Scientist: A methionine sits in a loop of our target, a Rieske (2Fe-2S) protein, at a site that also includes cysteines and several acidic residues.

The target sequence is MEMEIASTKDIDQGEMLGVEKNGKAIMIANINGTFHAIGSVCTHMGCDLSEGTLTGDRVQCRCHGSVFNVKTGEVVSGPAERPEPSYSLRIDGDKILADL

The starting minibinder, 91 residues long, is SNREERVRLYRIFMEMLNSLMRDVARYRDLLSTKERMKLENSGRYLLRTARKVRDTEDPEERREYVEKFLESHREARERLVRAVREALARR

Predicted structure:
Amino acid sequence: MEMEIASTKDIDQGEMLGVEKNGKAIMIANINGTFHAIGSVCTHMGCDLSEGTLTGDRVQCRCHGSVFNVKTGEVVSGPAERPEPSYSLRIDGDKILADL
Amino acid sequence: SNREERVRLYRIFMEMLNSLMRDVARYRDLLSTKERMKLENSGRYLLRTARKVRDTEDPEERREYVEKFLESHREARERLVRAVREALARR
């Protein structure tokens, strides 16, 4: 089911925002005006990826330093071993929509 | 026992979380949308972490969740206090 998960106005370029919709914890990143979303619960020990450090298309978890690609959810560097789910987004005006 | 300790810690952490979230609601009109969203997200992760404390039998692993809860709660409280203080300074 497609639903609004955030507004583009709430996520400036280079920022991330954590939300929860339909029981899913999601981080949304604005990378040069393009939005990407992956699961926000770090697969290592459950830290909040949306409070980590976004560099380019990668987020580094603040707890133990796992790095994920925010476009695909794949692990770039451990200790995490499992990928995050990635979510396809559609922008409709200021609305960020995802099929959850 | 291990189980009794986990349940007791969970209850303490839930009281801390609920107190924080009541204060967020109390000062809602002084918070920006972004500040409210950040604090609400913090609350969700605090709940997750409190549940990890309840559900993790290994004491060493559980200690890490205890420390994470306490650090995250302190940071969320500081964010709230700073936001309210700054809003009141504009009055």
């Amino acid at each position: 089911m497609e639903m609004e998960i955030a507004s583009t106005k709430d996520i400036d370029q280079g920022e991330m925002l954590g939300v929860e919709k339909n029981g899913k914890a999601i981080m949304i990143a604005n990378i040069n005006g393009t939005f990407h979303a992956i699961g926000s619960v770090c697969t290592h020990m459950g830290c909040d990826l949306s409070e980590g450090t976004l560099t380019g298309d990668r987020v580094q978890c603040r707890c133990h330093g796992s790095v994920f690609n925010v476009k695909t959810g794949e692990v770039v560097s451990g200790p995490a071993e499992r990928p995050e789910p990635s979510y396809s987004l559609r922008i409709d005006g200021d609305k960020i929509l995802a099929d959850l | 026992s291990n189980r009794e300790e986990r349940v007791r810690l969970y209850r303490i952490f839930m009281e801390m979380l609920n107190s924080l979230m009541r204060d967020v609601a109390r000062y809602r009109d002084l918070l920006s949308t972004k500040e409210r969203m950040k604090l609400e997200n913090s609350g969700r992760y605090l709940l997750r972490t409190a549940r990890k404390v309840r559900d993790t039998e290994d004491p060493e692993e559980r200690r890490e969740y205890v420390e994470k809860f306490l650090e995250s709660h302190r940071e969320a409280r500081e964010r709230l206090v700073r936001a309210v203080r700054e809003a009141l300074a504009r009055r």

Colleague: That is target Met45, and the binder meets the site with its second and third helices. All structures and outcomes here are model predictions, untested by experiment.

Scientist: The first candidate changes binder Tyr45 to His. In helix 2, the tyrosine hydrogen-bonds to target Ser40 and the Ser40 and Val41 backbone, and packs against both, plus Cys47 and Asp48.

Colleague: The modelled interface deteriorates. Histidine touches Val41 and hydrogen-bonds to Asp48, but seems too short for the original bonds. Binder Glu71 also loses its salt bridge to target Arg62.

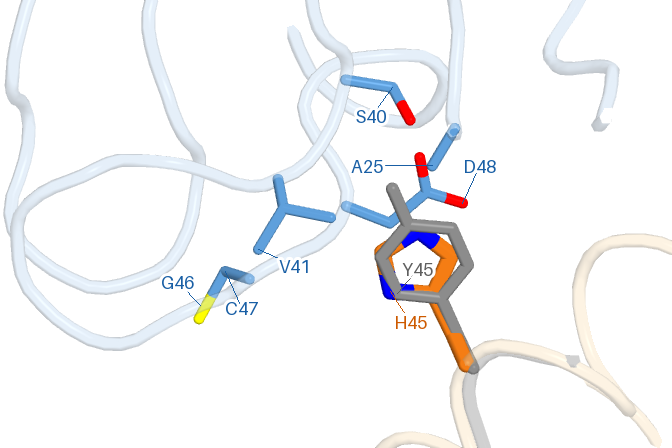
Binder Tyr45 to His near Ser40, Val41 and Asp48, with the old side chain gray, the new one orange and target residues blue. Dashes in these pictures mark polar contacts in a single prediction; the text goes by what most predictions agree on, which may be fewer bonds.

Scientist: What about Asn41 to Gln, in the same helix? The asparagine rests on target Gly18 and hydrogen-bonds to Asp48 and Ser50.

Colleague: That candidate is far less likely to bind, by the model, which finds no reliable placement for it. One extra methylene probably pushes the amide past its partners.

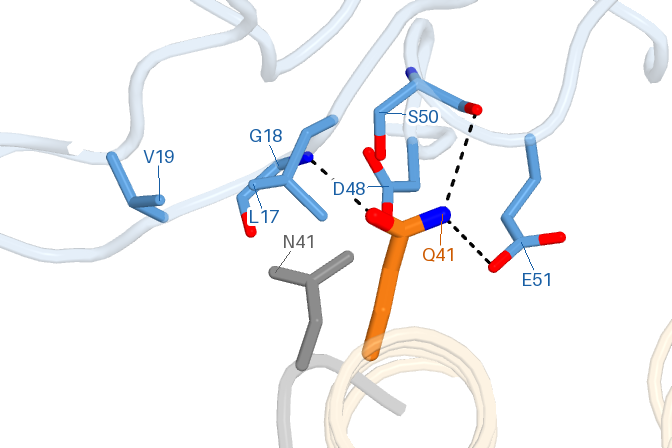
Binder Asn41 to Gln near target Gly18, Asp48 and Ser50.

Scientist: And Met37 to Leu? This helix 2 methionine lies against target Leu17.

Colleague: It is computed to be favorable. Leucine keeps Leu17 and adds contact with Asp10, perhaps because its compact, branched shape fits more snugly. This becomes the parent sequence.

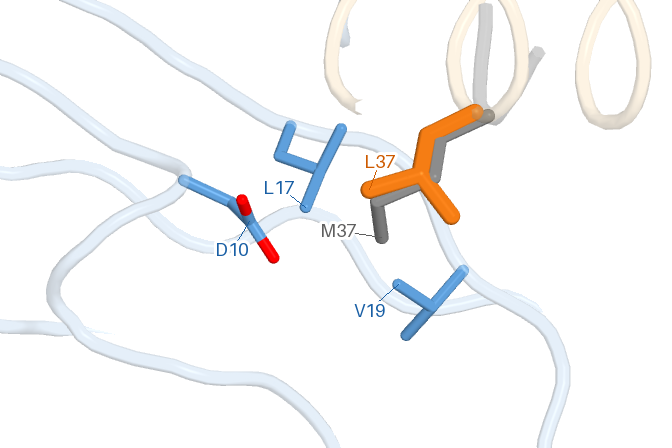
Binder Met37 to Leu near target Asp10 and Leu17.

Scientist: In helix 3, Glu75 forms a salt bridge with target Arg62. What does Glu75 to Arg do?

Colleague: It is expected to enhance affinity. The arginine pairs with target Glu51 and packs against Arg62, which apparently outweighs having two positive charges close together. The parent sequence now carries Leu37 and Arg75.

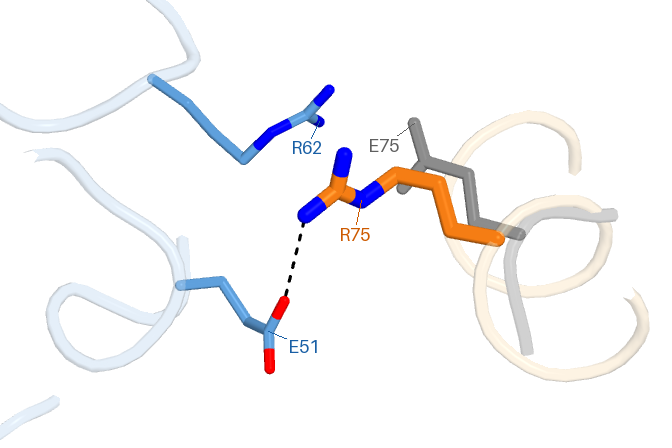
Binder Glu75 to Arg near target Glu51 and Arg62.

Scientist: How about Glu61 to Asp, where helix 3 only grazes target Met45?

Colleague: The modelled interface is about as good as before. Aspartate also grazes Met45, and binder Lys68 gains a hydrogen bond to the target's Gly46 backbone. The position looks peripheral, and Glu61 stays.

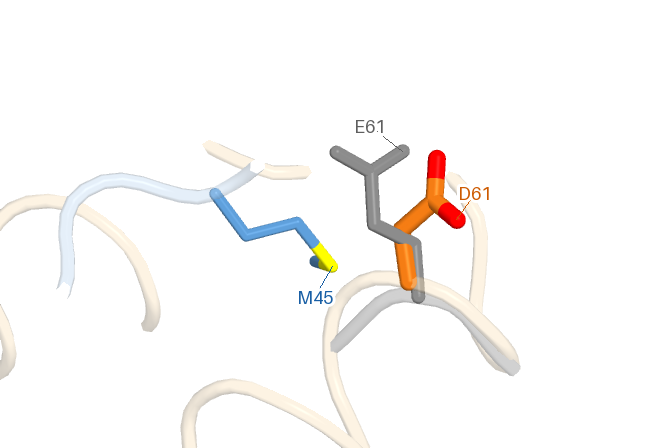
Binder Glu61 to Asp near target Met45.

Scientist: Take Arg48 to Tyr, in helix 2. The arginine lightly brushes target Ala25, Val41 and Gly46.

Colleague: That is expected to hurt badly. The ring makes little contact. Binder Tyr45 and Lys68 gain contacts around target Gly46, but Tyr45 loses its Ser40 hydrogen bonds and Arg44 its salt bridge to target Glu20. A rigid ring may disturb these neighbors.

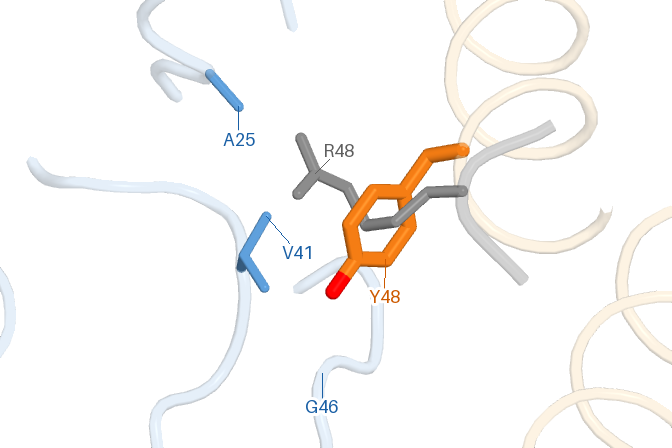
Binder Arg48 to Tyr near target Ala25, Val41 and Gly46.

Scientist: Lys34, in helix 2, touches target Asp10 and forms salt bridges with Asp12 and Glu15. What happens with Lys34 to Ala?

Colleague: Predicted affinity falls. Alanine hardly reaches Asp10 and makes neither bridge, so this acidic patch seems to favor a positive partner.

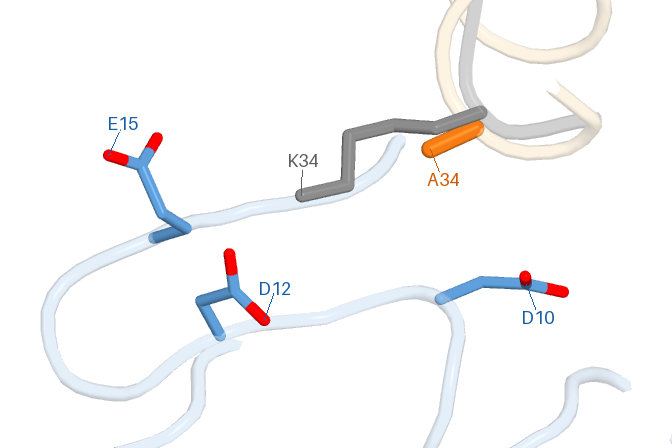
Binder Lys34 to Ala near target Asp10, Asp12 and Glu15.

Scientist: And Arg48 to Trp, replacing those light contacts with target Ala25, Val41 and Gly46?

Colleague: It is computed to be strongly unfavorable, and no dependable binding arrangement emerges. Together with the tyrosine, this suggests that the spot suits a flexible, charged side chain better than an aromatic one.

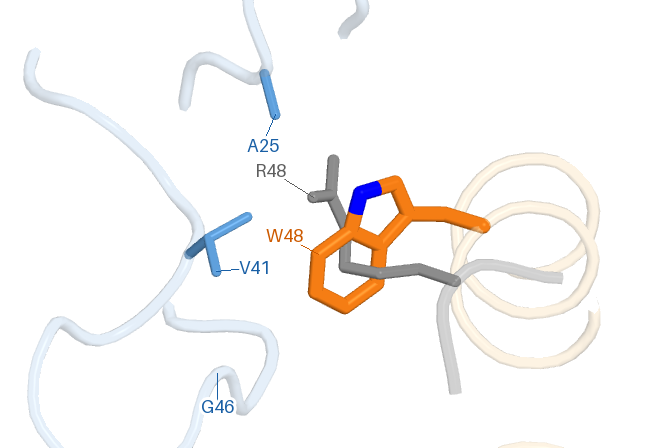
Binder Arg48 to Trp near target Ala25, Val41 and Gly46.

Scientist: What of Arg44 to Gln? This helix 2 arginine lies against target Glu20 and forms a salt bridge with it.

Colleague: The modelled interface deteriorates sharply. Glutamine scarcely meets Glu20, and binder Lys68 loses contact with target Cys63. Binder Arg48 takes over the bridge, but apparently cannot replace the reach and charge at position 44.

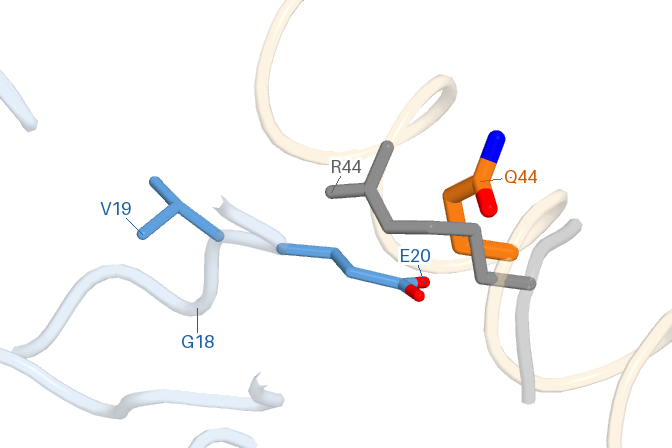
Binder Arg44 to Gln near target Gly18, Val19 and Glu20.

Scientist: In helix 3, Tyr65 packs against target Met45. How does Tyr65 to Trp fare?

Colleague: By the model, it is much less likely to bind. Tryptophan touches both Met45 and Gly46, and binder Arg48 bonds to the Gly46 backbone, yet binder Tyr45 loses its hydrogen bonds to Ser40 and Val41. The larger ring may shift how the helices sit.

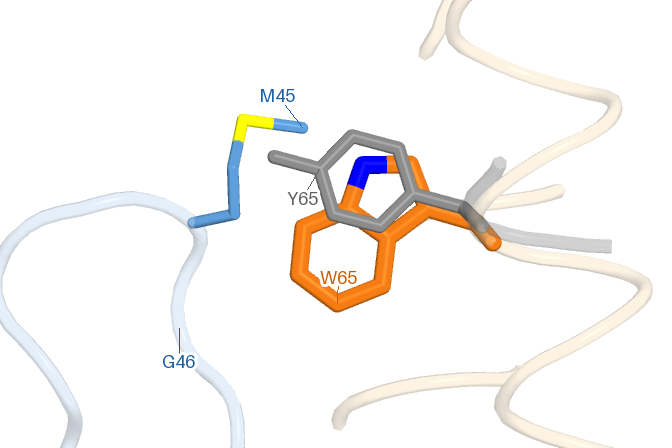
Binder Tyr65 to Trp near target Met45 and Gly46.

Scientist: Consider Leu37 to Phe, where the leucine contacts target Asp10 and Leu17.

Colleague: That is expected to reduce affinity greatly. Phenylalanine keeps both contacts, while binder Tyr45 loses its bond to the Val41 backbone. Crowding is plausible, though the contacts don't fully explain so large an effect.

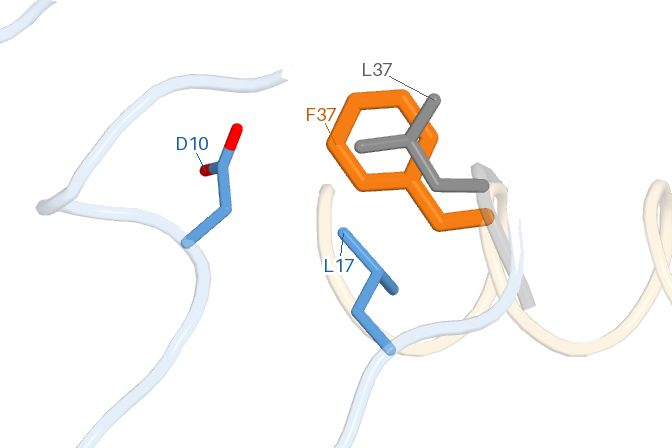
Binder Leu37 to Phe near target Asp10 and Leu17.

Scientist: Beside it, Lys38 hydrogen-bonds to the backbone of target Met16. What about Lys38 to Val?

Colleague: The mutation is computed to be very unfavorable. Valine only skims Leu17 and Glu51, and its side chain cannot donate that bond. Binder Lys34 also loses its bridge to Asp12, so this whole edge may loosen.

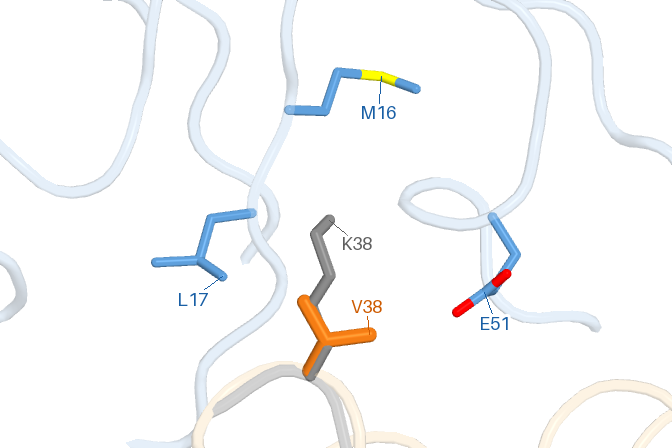
Binder Lys38 to Val near target Met16, Leu17 and Glu51.

Scientist: And Arg75 to Gln, where the arginine pairs with target Glu51 and lies against Arg62?

Colleague: It is expected to hurt. Glutamine removes the like-charge pairing and hydrogen-bonds to Arg62, but gives up Glu51. As with the original glutamate, engaging Arg62 alone seems worth less.

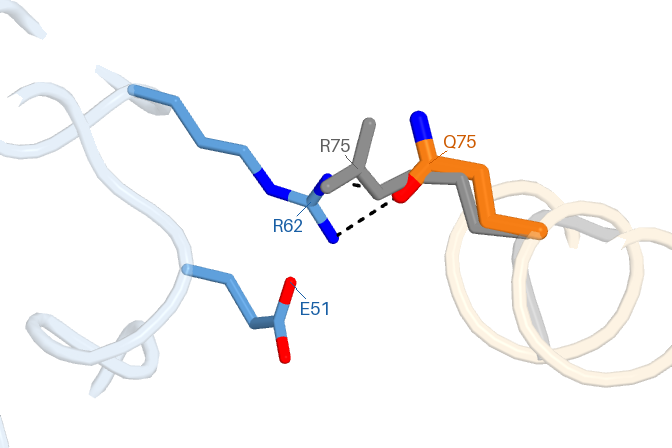
Binder Arg75 to Gln near target Glu51 and Arg62.

Scientist: What does Lys34 to Glu do, given the lysine's contacts with target Asp10, Asp12 and Glu15?

Colleague: Binding becomes far less likely, by the model, and the complex has no trustworthy geometry. Alanine merely removes the attraction, whereas glutamate probably adds repulsion from three carboxylates.

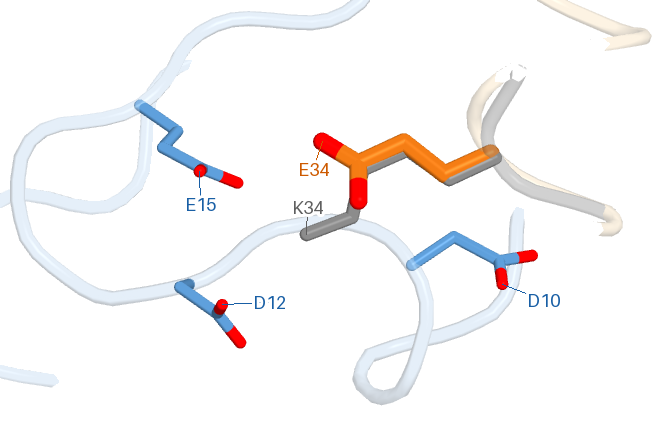
Binder Lys34 to Glu, overlaid on the parent sequence's pose, near target Asp10, Asp12 and Glu15.

Scientist: How about Lys38 to Met, at that hydrogen bond to the target's Met16 backbone?

Colleague: The modelled interface gets much worse. Like valine, methionine just brushes Leu17 and Glu51, although binder Lys68 gains a bond to the Gly46 backbone. Length alone seems insufficient without the charged amino group.

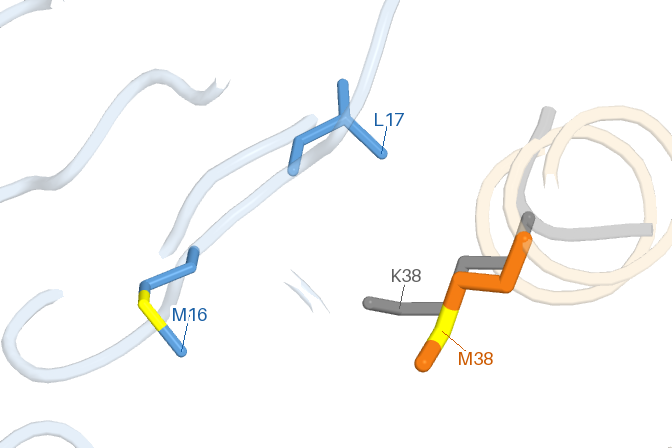
Binder Lys38 to Met near target Met16 and Leu17.

Scientist: Thr33, in helix 2, has marginal contact with target Asp10. What comes of Thr33 to Ser?

Colleague: It is computed to be roughly neutral. Serine hydrogen-bonds to Asp10, but a bond at the rim may gain little over bonding to water. The parent sequence keeps Thr33.

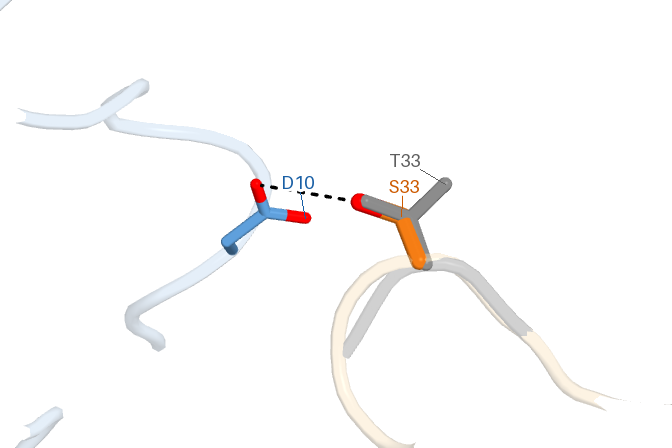
Binder Thr33 to Ser near target Asp10.

Scientist: And Lys68 to Met, in helix 3? The lysine packs against target Cys47 and Cys63.

Colleague: That is expected to enhance affinity substantially. Methionine keeps both cysteines and adds Met45. An uncharged, flexible chain probably suits this sulfur-rich patch, sparing the cost of partly burying a charge. It joins the parent sequence.

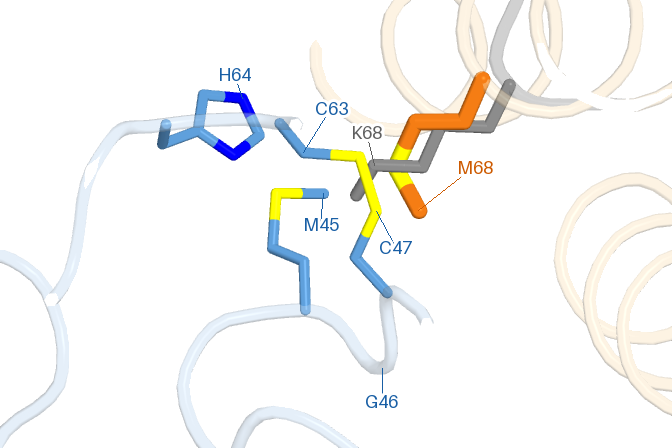
Binder Lys68 to Met near target Met45, Cys47 and Cys63.

Scientist: Which design comes out best overall?

Colleague: The one combining Met37 to Leu, Glu75 to Arg and Lys68 to Met. Its interface is confidently modelled, and it is predicted to be far more likely to bind than the starting design.

Its sequence is SNREERVRLYRIFMEMLNSLMRDVARYRDLLSTKERLKLENSGRYLLRTARKVRDTEDPEERREYVEMFLESHRRARERLVRAVREALARR

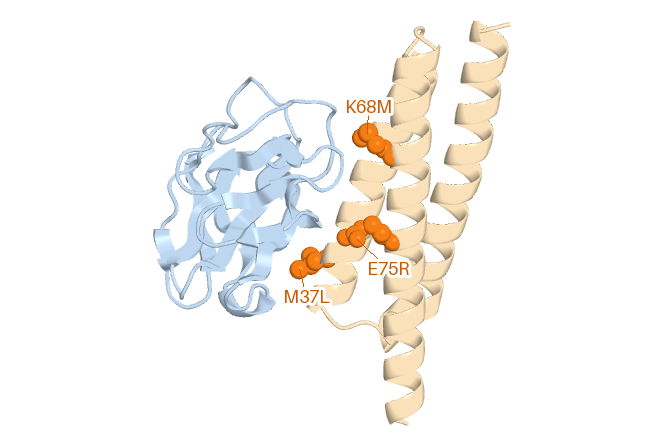
The final complex, with the target pale blue, the binder pale orange and side chains that differ from the start as orange spheres.

Scientist: So what does this target want from a binder?

Colleague: Along helix 2, the predictions favor positive side chains: Lys34 for target Asp12 and Glu15, Lys38 for the Met16 backbone, and Arg44 for Glu20. They favor a compact leucine at 37 against target Leu17, and precisely sized hydrogen-bonding residues, with Asn41 meeting Asp48 and Ser50, and Tyr45 meeting Ser40 and Val41.

Along helix 3, they favor Met68 and Tyr65 around target Met45, with Met68 also covering the two cysteines, and Arg75 reaching Glu51. Binder Glu64, Glu71 and Arg79 contact target His64, Arg62 and Glu51 respectively, though no candidate varies them. Positions 33 and 61 tolerate conservative mutations.

The predictions argue against removing or reversing the positive charges at 34, 38, 44 and 75, lengthening Asn41, or shortening Tyr45. They also disfavor aromatic rings at 37 and 48 and a larger ring at 65, which tend to cost Tyr45 its hydrogen bonds even when they add contacts elsewhere.